# Mutating a minibinder against the YopE regulator

The target is the YopE regulator from Gammaproteobacteria.

Target sequence: MSQAYTLAINELYKALGLDQPNEVEEVISLQVGEMICHLTEHPADSLLMFSSLGAVTDFDVSLLLNNNMFSQELQKPEVAIDETSGNVILWNRQPLLNAYGQSLYRQLELLSQACDRLTGVESANTALAVEASSETQSQSEFSPTSFRV

Starting binder sequence: SLDSKRFLTKLFYLLARNDKNLSEEGFKKIKAFMKEILAAFDKEVEKAFEEFIKKEKDENVKKIVEKLLELIRLHNQ

Computed backbone of the complex, before any changes:
């Protein structure tokens, strides 16, 4: 975990209006609506954001492929199927060298918007409904150790 | 845009979950305001935030709403 990663996480928290963390962990999890976003440095010198969208059997694969069209948005999120878990993974990356608060905020925003489109969540009322499951930062779902390979 | 307002609503929940000083009454007040924002025309959103902040006396509520307005101004293009 590099110093650049730690600075980027601190800048993201500032851009989101969150209190700075006492310690920046190697993998950070944020609940953004119904999406649990994991943040880590992977590969070296890049900030990776990713989320499991659930089992691939719940998705129309043609729609997943359509998501991956090239775009002028260099941080456009992409989807992959993790063969080990059978889950659809939504992710995007940016280089840490060029990362700053607004670019990190944009990376998270793009990921959240792509999650909404791919999971059929189109109403802002869904974000309000998430408050009922409130204790969100605890998590548990996805193991970060798969990043080592 | 509606996508930007949806994301802003998710950020409100994230901020509220991490704020130790916000009362339940304060949270409900912001939640009701955010529902109005989702229904509002995009061009009227900033004015609505400014008017809410001007009238609001609870400093903890005002702080969160001011932060959300700051996010709109910095990121809502």
């Amino acid at each position: 975990m590099s110093q650049a990663y730690t600075l980027a996480i601190n800048e993201l928290y500032k851009a989101l209006g969150l209190d700075q963390p006492n310690e920046v962990e190697e993998v950070i999890s944020l609940q953004v609506g119904e999406m649990i976003c994991h943040l880590t440095e992977h590969p070296a010198d890049s900030l990776l954001m990713f989320s499991s969208l659930g089992a691939v059997t719940d998705f129309d694969v043609s729609l997943l492929l359509n998501n991956n069209m090239f775009s002028q948005e260099l941080q456009k999120p992409e989807v992959a199927i993790d063969e080990t878990s059978g889950n659809v993974i939504l992710w995007n990356r940016q280089p840490l060298l060029n990362a700053y608060g607004q670019s990190l905020y944009r990376q998270l925003e793009l990921l959240s918007q792509a999650c909404d489109r791919l999971t059929g969540v189109e109403s802002a009322n869904t974000a309000l409904a998430v408050e009922a499951s409130s204790e969100t930062q605890s998590q548990s779902e996805f193991s970060p150790t798969s990043f080592r390979v | 845009s509606l996508d930007s307002k949806r994301f802003l609503t998710k950020l409100f929940y994230l901020l509220a979950r991490n704020d130790k000083n916000l009362s339940e009454e304060g949270f409900k007040k912001i939640k009701a305001f955010m529902k109005e924002i989702l229904a509002a025309f995009d061009k009227e959103v900033e004015k609505a935030f400014e008017e809410f902040i001007k009238k609001e006396k609870d400093e903890n509520v005002k702080k969160i709403v001011e932060k959300l307005l700051e996010l709109i101004r910095l990121h809502n293009q």

Every structure and every effect on binding described here is a computational prediction, not a measurement.

## Round 1: F7L + K67A

F7L + K67A is predicted to bind far more weakly than the starting design, which remains the template. In helix 1, binder Phe7 nestles among target Val32, Tyr105, Leu108, Glu109 and Ser112, while binder Lys67 in helix 4 rests against target Gly17. The mutant cannot be placed reliably. Leucine may fill the aromatic ring's space poorly, but shortening Lys67 could also contribute.

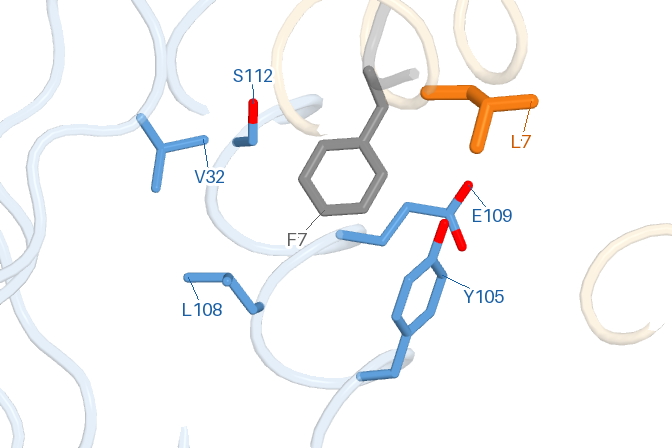
F7L overlaid on the template's pose, with the old side chain gray, the new one orange, and target Val32, Tyr105, Leu108, Glu109 and Ser112 blue. Each close-up shows one of several predicted models, with close polar atoms joined by dashes; a bond that most other predictions lack is treated as absent in the text.

## Round 2: R6L + K10N + N18R

The calculation strongly disfavors R6L + K10N + N18R, all in helix 1. In the template, binder Arg6 and Lys10 form salt bridges with target Asp116, and Lys10 also lies against target Val32 and Gly33 and hydrogen-bonds to Ser112. Binder Asn18 touches target Leu18. No dependable pose emerges for the mutant. Removing the positive charges beside Asp116 is a plausible cause, though N18R cannot be excluded.

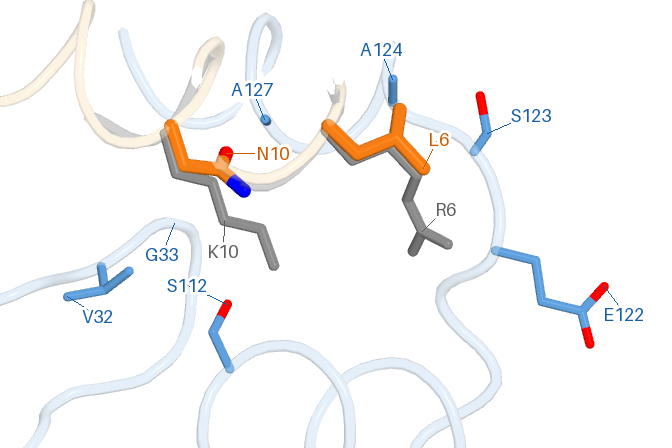
K10N and R6L superimposed on the template's pose, with target residues including Val32, Gly33, Ser112 and Glu122.

## Round 3: R6V + K31Y

R6V + K31Y ranks worse and is dropped. Binder Val6 meets target Ala124, giving up arginine's contacts with Asp116 and Glu122. The pose shifts, and binder Tyr31 in helix 2 reaches target Leu128, whereas lysine had no steady partner. The new nonpolar contacts apparently fail to repay the lost salt bridge.

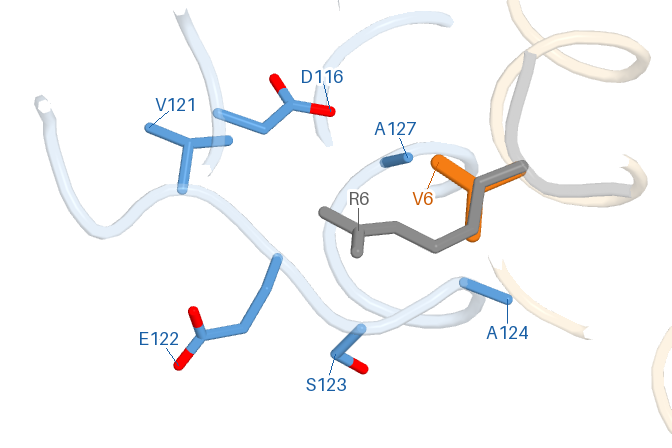
R6V with target Asp116, Val121, Glu122, Ser123, Ala124 and Ala127.

## Round 4: Y13D

Y13D leaves predicted binding about the same and is not adopted. Neither tyrosine nor aspartate at this helix 1 position holds a steady contact with the target, which may explain why so drastic a change is tolerated. The binder does move, and its His75 gains a hydrogen bond to the backbone of target Ala15, without evident benefit.

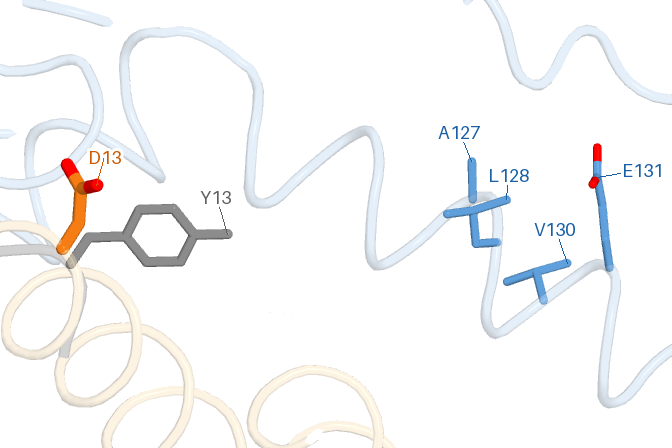
Y13D with target Ala127, Leu128, Val130 and Glu131.

## Round 5: R6N + K31I + K67E

R6N + K31I + K67E is computed to be highly unfavorable. The modelled complex is too uncertain to show new contacts. Asparagine cannot reproduce the salt bridge from binder Arg6 to target Asp116, and K67E reverses a charge beside target Gly17. Binder Lys31 had no steady contact to lose, but the effects of the three mutations cannot be separated.

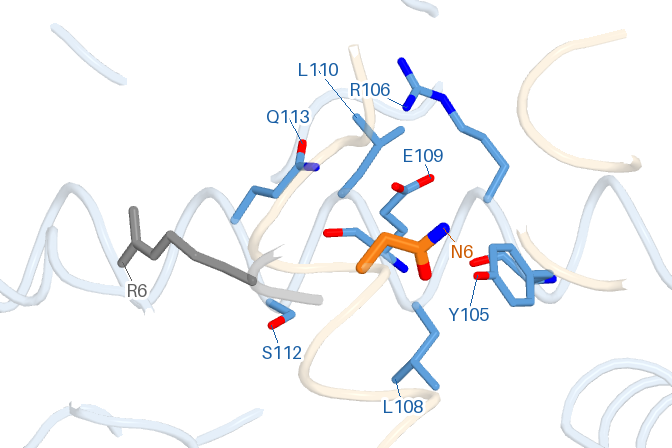
R6N overlaid on the template's pose, with target residues including Tyr105, Glu109, Ser112 and Gln113.

## Round 6: H75R

H75R is predicted to bind more tightly and becomes the template. Binder His75, in helix 4, lay against target Gln102 and Tyr105. Arginine keeps the Tyr105 contact, hydrogen-bonds through its backbone to Gln102 and forms a salt bridge with target Glu109. As the pose adjusts, binder Leu74 also settles against Gln102 and Tyr105.

Arginine's length and charge probably suit this site because it can lie along an aromatic ring and still reach a carboxylate. That seems to outweigh the nearby positive charge of target Arg106.

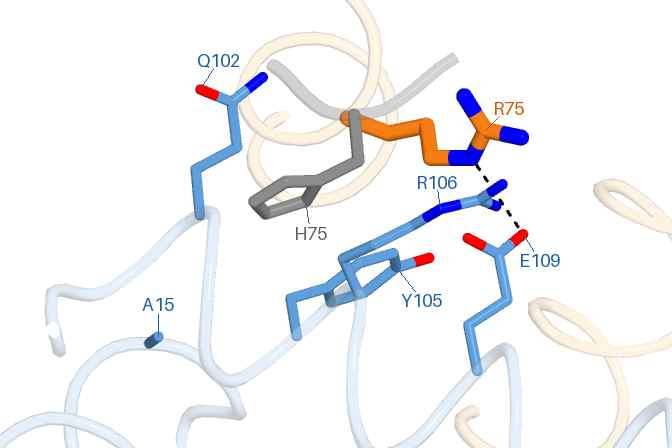
H75R with target Ala15, Gln102, Tyr105, Arg106 and Glu109.

## Round 7: F7R

F7R ranks far worse than the new template. The binder loses any well-defined placement, and here a single mutation is responsible. Its Phe7 occupied a site lined partly by target Val32, Tyr105 and Leu108, where a charged group would probably be costly to bury, even near Glu109. Together with round 1, this suggests a preference for a broad, nonpolar ring.

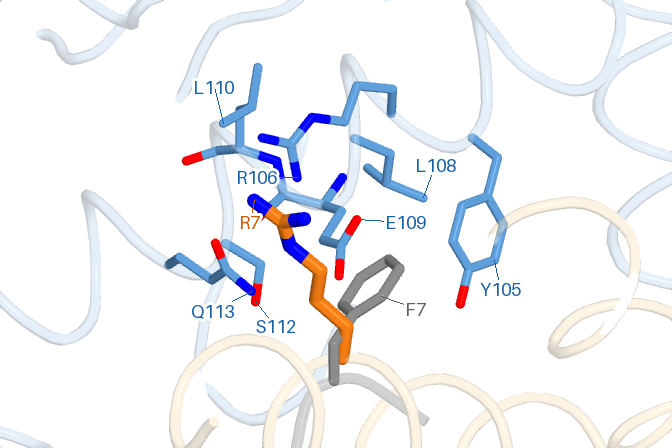
F7R superimposed on the template's pose, with target residues including Tyr105, Leu108, Glu109 and Ser112.

## Round 8: R6E + L14Q + R75H

R6E + L14Q + R75H is predicted to weaken binding greatly. Binder Arg6 has no steady contact in this template, but Glu6 brings a negative charge close to target Asp116. In helix 1, binder Gln14 abandons leucine's packing against target Leu18 and only grazes other residues. Restoring binder His75 removes the salt bridge to target Glu109, reversing round 6. The shifted binder also loses packing at Leu15, Asn18 and Leu71, so several penalties probably add up.

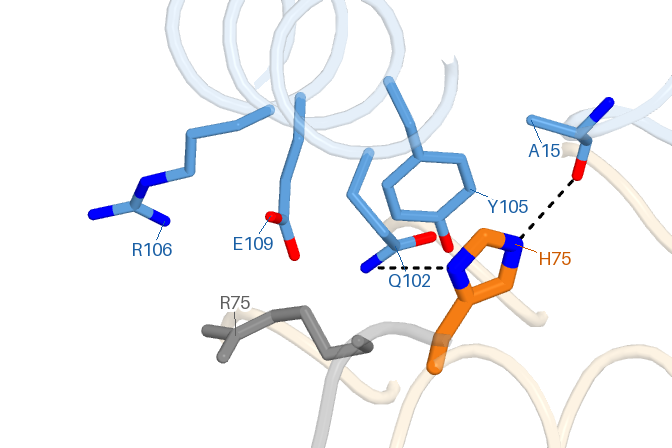
R75H with target Ala15, Gln102, Tyr105, Arg106 and Glu109.

## Round 9: D3P + A39K

D3P + A39K is favored by the calculation, and both mutations join H75R in the template. Binder Asp3 made a backbone hydrogen bond to target Gln113, whereas Pro3 packs against that residue. Binder position 39, in helix 2, has no steady contact before or after.

These contacts do little to explain the gain. Proline often suits the first turn of a helix, and both mutations make the binder more positive, which may complement the target's acidic residues. Neither is tested alone.

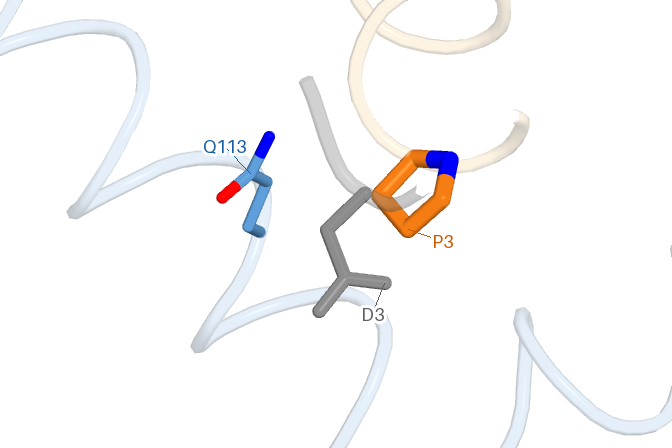
D3P with target Gln113.

## Round 10: L71D

With L71D, the binder is predicted to bind far more weakly. Its Leu71, in helix 4, leans on target Tyr105, and the aspartate variant finds no convincing pose. A carboxylate here would probably have to shed water beside the aromatic ring without gaining a compensating partner.

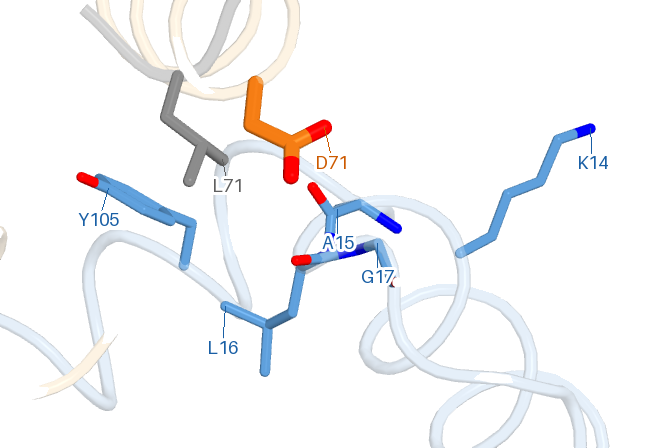
L71D overlaid on the template's pose, with target Lys14, Ala15, Leu16, Gly17 and Tyr105.

## Round 11: K10R + R75Y + Q77S

K10R + R75Y + Q77S is heavily disfavored by the calculation. Binder Arg10 reproduces lysine's contacts, but Tyr75 loses arginine's hold on target Tyr105 and Glu109. At the binder's tail, Ser77 gives up a faint touch on target Gln102. The pose moves, detaching binder Leu74 from Gln102 and breaking the hydrogen bond from binder Arg17 to the backbone of target Gln31. R75Y is the likeliest cause, although the bulkier Arg10 might also displace the binder.

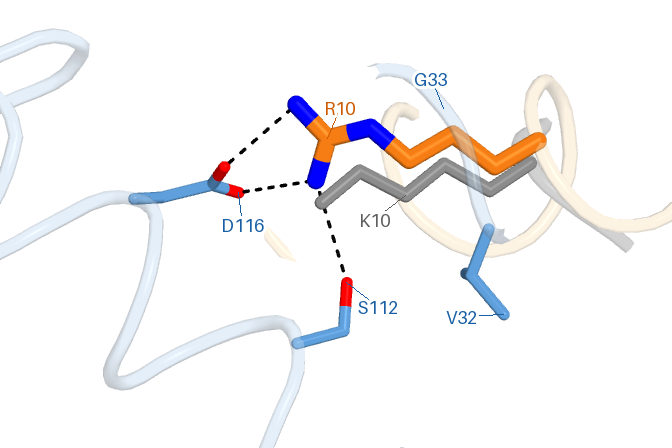
K10R with target Val32, Gly33, Ser112 and Asp116.

## Round 12: S4A + R6Y + L11F

S4A + R6Y + L11F, all in helix 1, ranks far worse. In the template, binder Ser4 hydrogen-bonds to target Glu109, binder Arg6 brushes target Asp116, Val121 and Glu122, and binder Leu11 sits against target Leu16 and Tyr105. The mutant's placement is unreliable. Larger aromatic side chains may crowd the interface, but no single mutation can be blamed.

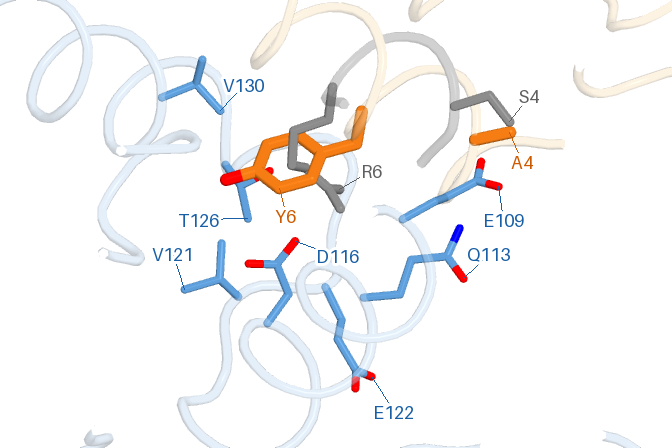
R6Y and S4A with target residues including Glu109, Gln113, Asp116 and Glu122.

## Round 13: L15I + N18Q + L71A

L15I + N18Q + L71A is predicted to strengthen binding, and all three mutations enter the template. Binder Gln18 keeps asparagine's contact with target Leu18 and adds packing on target Asp19 and a hydrogen bond to its backbone. Binder Ile15 only skims target Leu16, Gly17 and Leu18, where leucine packed on Gly17, and binder Ala71 retains just a light touch on target Tyr105 and Ala15.

In the shifted pose, binder Leu74 gains target Ala15, binder Leu11 leaves Tyr105, and binder Lys67 loses hydrogen bonds to the target backbone. Glutamine's extra reach may explain the gain, but it is not tested alone. Alanine's acceptance at position 71 suggests that aspartate's problem in round 10 was charge more than size.

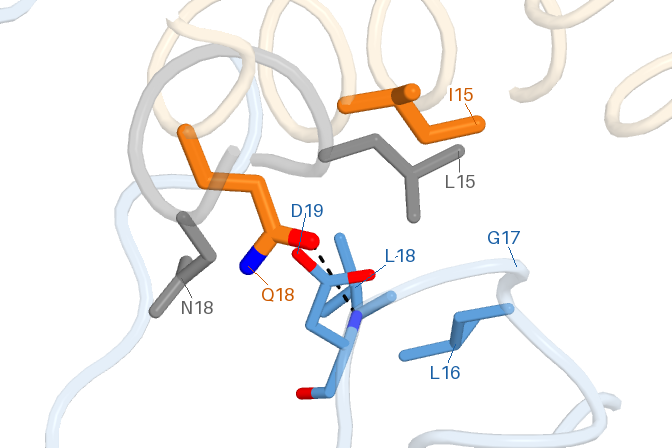
L15I and N18Q with target Leu16, Gly17, Leu18 and Asp19.

## Round 14: S4A + S23T

S4A + S23T is computed to be roughly neutral, so the template stands. Binder Ala4 loses serine's hydrogen bond to target Glu109, while binder position 23, in a loop, still has no steady partner. As the pose shifts, binder Pro3 gains a backbone hydrogen bond to target Gln113, and binder Arg17 stops packing on target Gln31. The Ser4 bond looks dispensable, which points toward R6Y or L11F as the trouble in round 12.

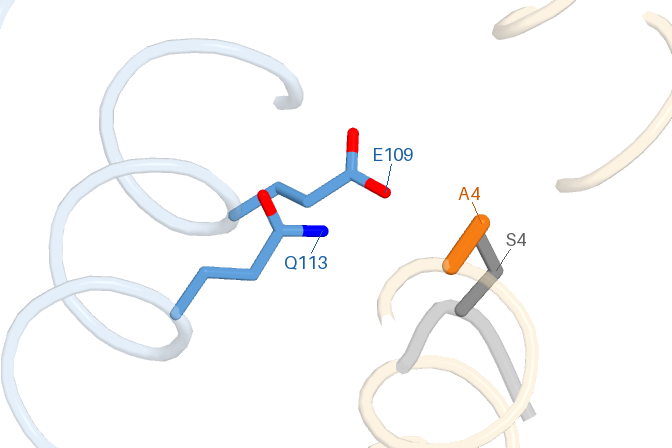
S4A with target Glu109 and Gln113.

## Round 15: L14F + R17W

Much weaker binding is predicted for L14F + R17W, both in helix 1. Binder Phe14 keeps target Leu18 and adds Leu30. Binder Trp17 trades arginine's hold on target Gln31 for contacts with Phe142 and Pro144, near the end of the target chain. The binder shifts, and its Gln18 loses target Leu18 and Asp19. The new rings seem to gain contacts at the expense of more useful ones, though either mutation could be responsible.

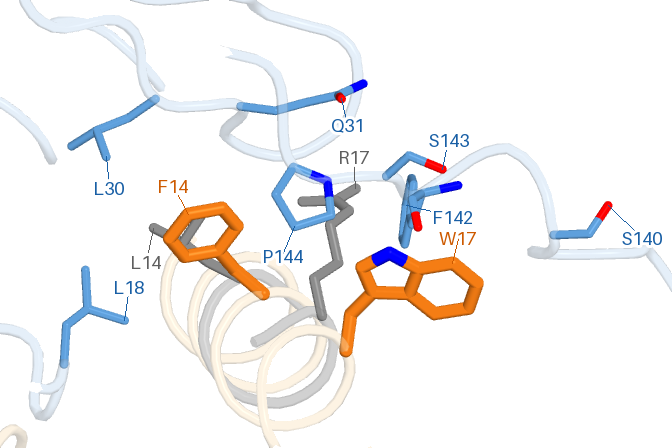
R17W and L14F with target residues including Leu18, Leu30, Gln31, Phe142 and Pro144.

## Round 16: L14M

L14M ranks about level with the template and is not carried forward. Binder Met14 preserves leucine's packing on target Leu18 and extends to Leu30 and Val32 in a target strand. The wider contact brings no computed advantage, perhaps because ordering a flexible methionine offsets the added packing.

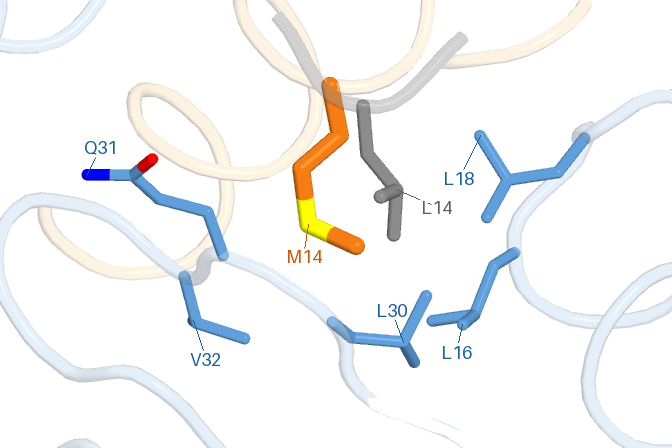
L14M with target Leu16, Leu18, Leu30, Gln31 and Val32.

## The resulting design: D3P + L15I + N18Q + A39K + L71A + H75R

The best design is the template from round 13. It ranks far better than the starting binder, and its interface is predicted with confidence.

Final binder sequence: SLPSKRFLTKLFYLIARQDKNLSEEGFKKIKAFMKEILKAFDKEVEKAFEEFIKKEKDENVKKIVEKLLEAIRLRNQ

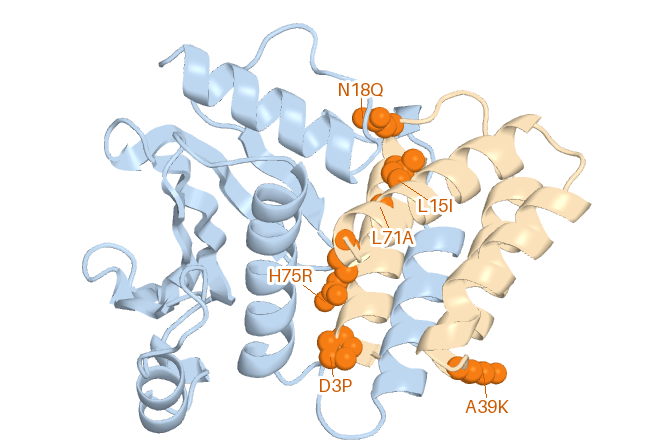
The whole final complex, with the target pale blue, the binder pale orange and side chains that differ from the start as orange spheres.

## What this target wants from a binder

The predictions favor an interface carried by binder helices 1 and 4. In helix 1, they favor keeping aromatic Phe7 against target Val32, Tyr105 and Leu108, and positive side chains at binder positions 6 and 10 near target Asp116, although those two positions are only ever mutated alongside others. Moderately sized nonpolar residues suit binder positions 11 and 14, facing target Leu16 and Leu18. Long polar side chains, binder Arg17 and Gln18, reach the target backbone at Gln31 and Asp19.

In helix 4, the clearest preference is for binder Arg75, which spans target Tyr105 and Glu109 while binder Leu74 packs alongside. Binder position 71 accepts leucine or, in the final combination, alanine. Elsewhere, binder Pro3 and Lys39 are favored as a pair, and positions 4, 13 and 23 appear tolerant of the substitutions tried.

The predictions disfavor arginine at binder position 7 and aspartate at 71, both of which put charge into nonpolar packing. Less directly, they argue against removing positive charge near target Asp116, replacing binder Arg75, or introducing bulky aromatics at binder positions 6, 11, 14 and 17.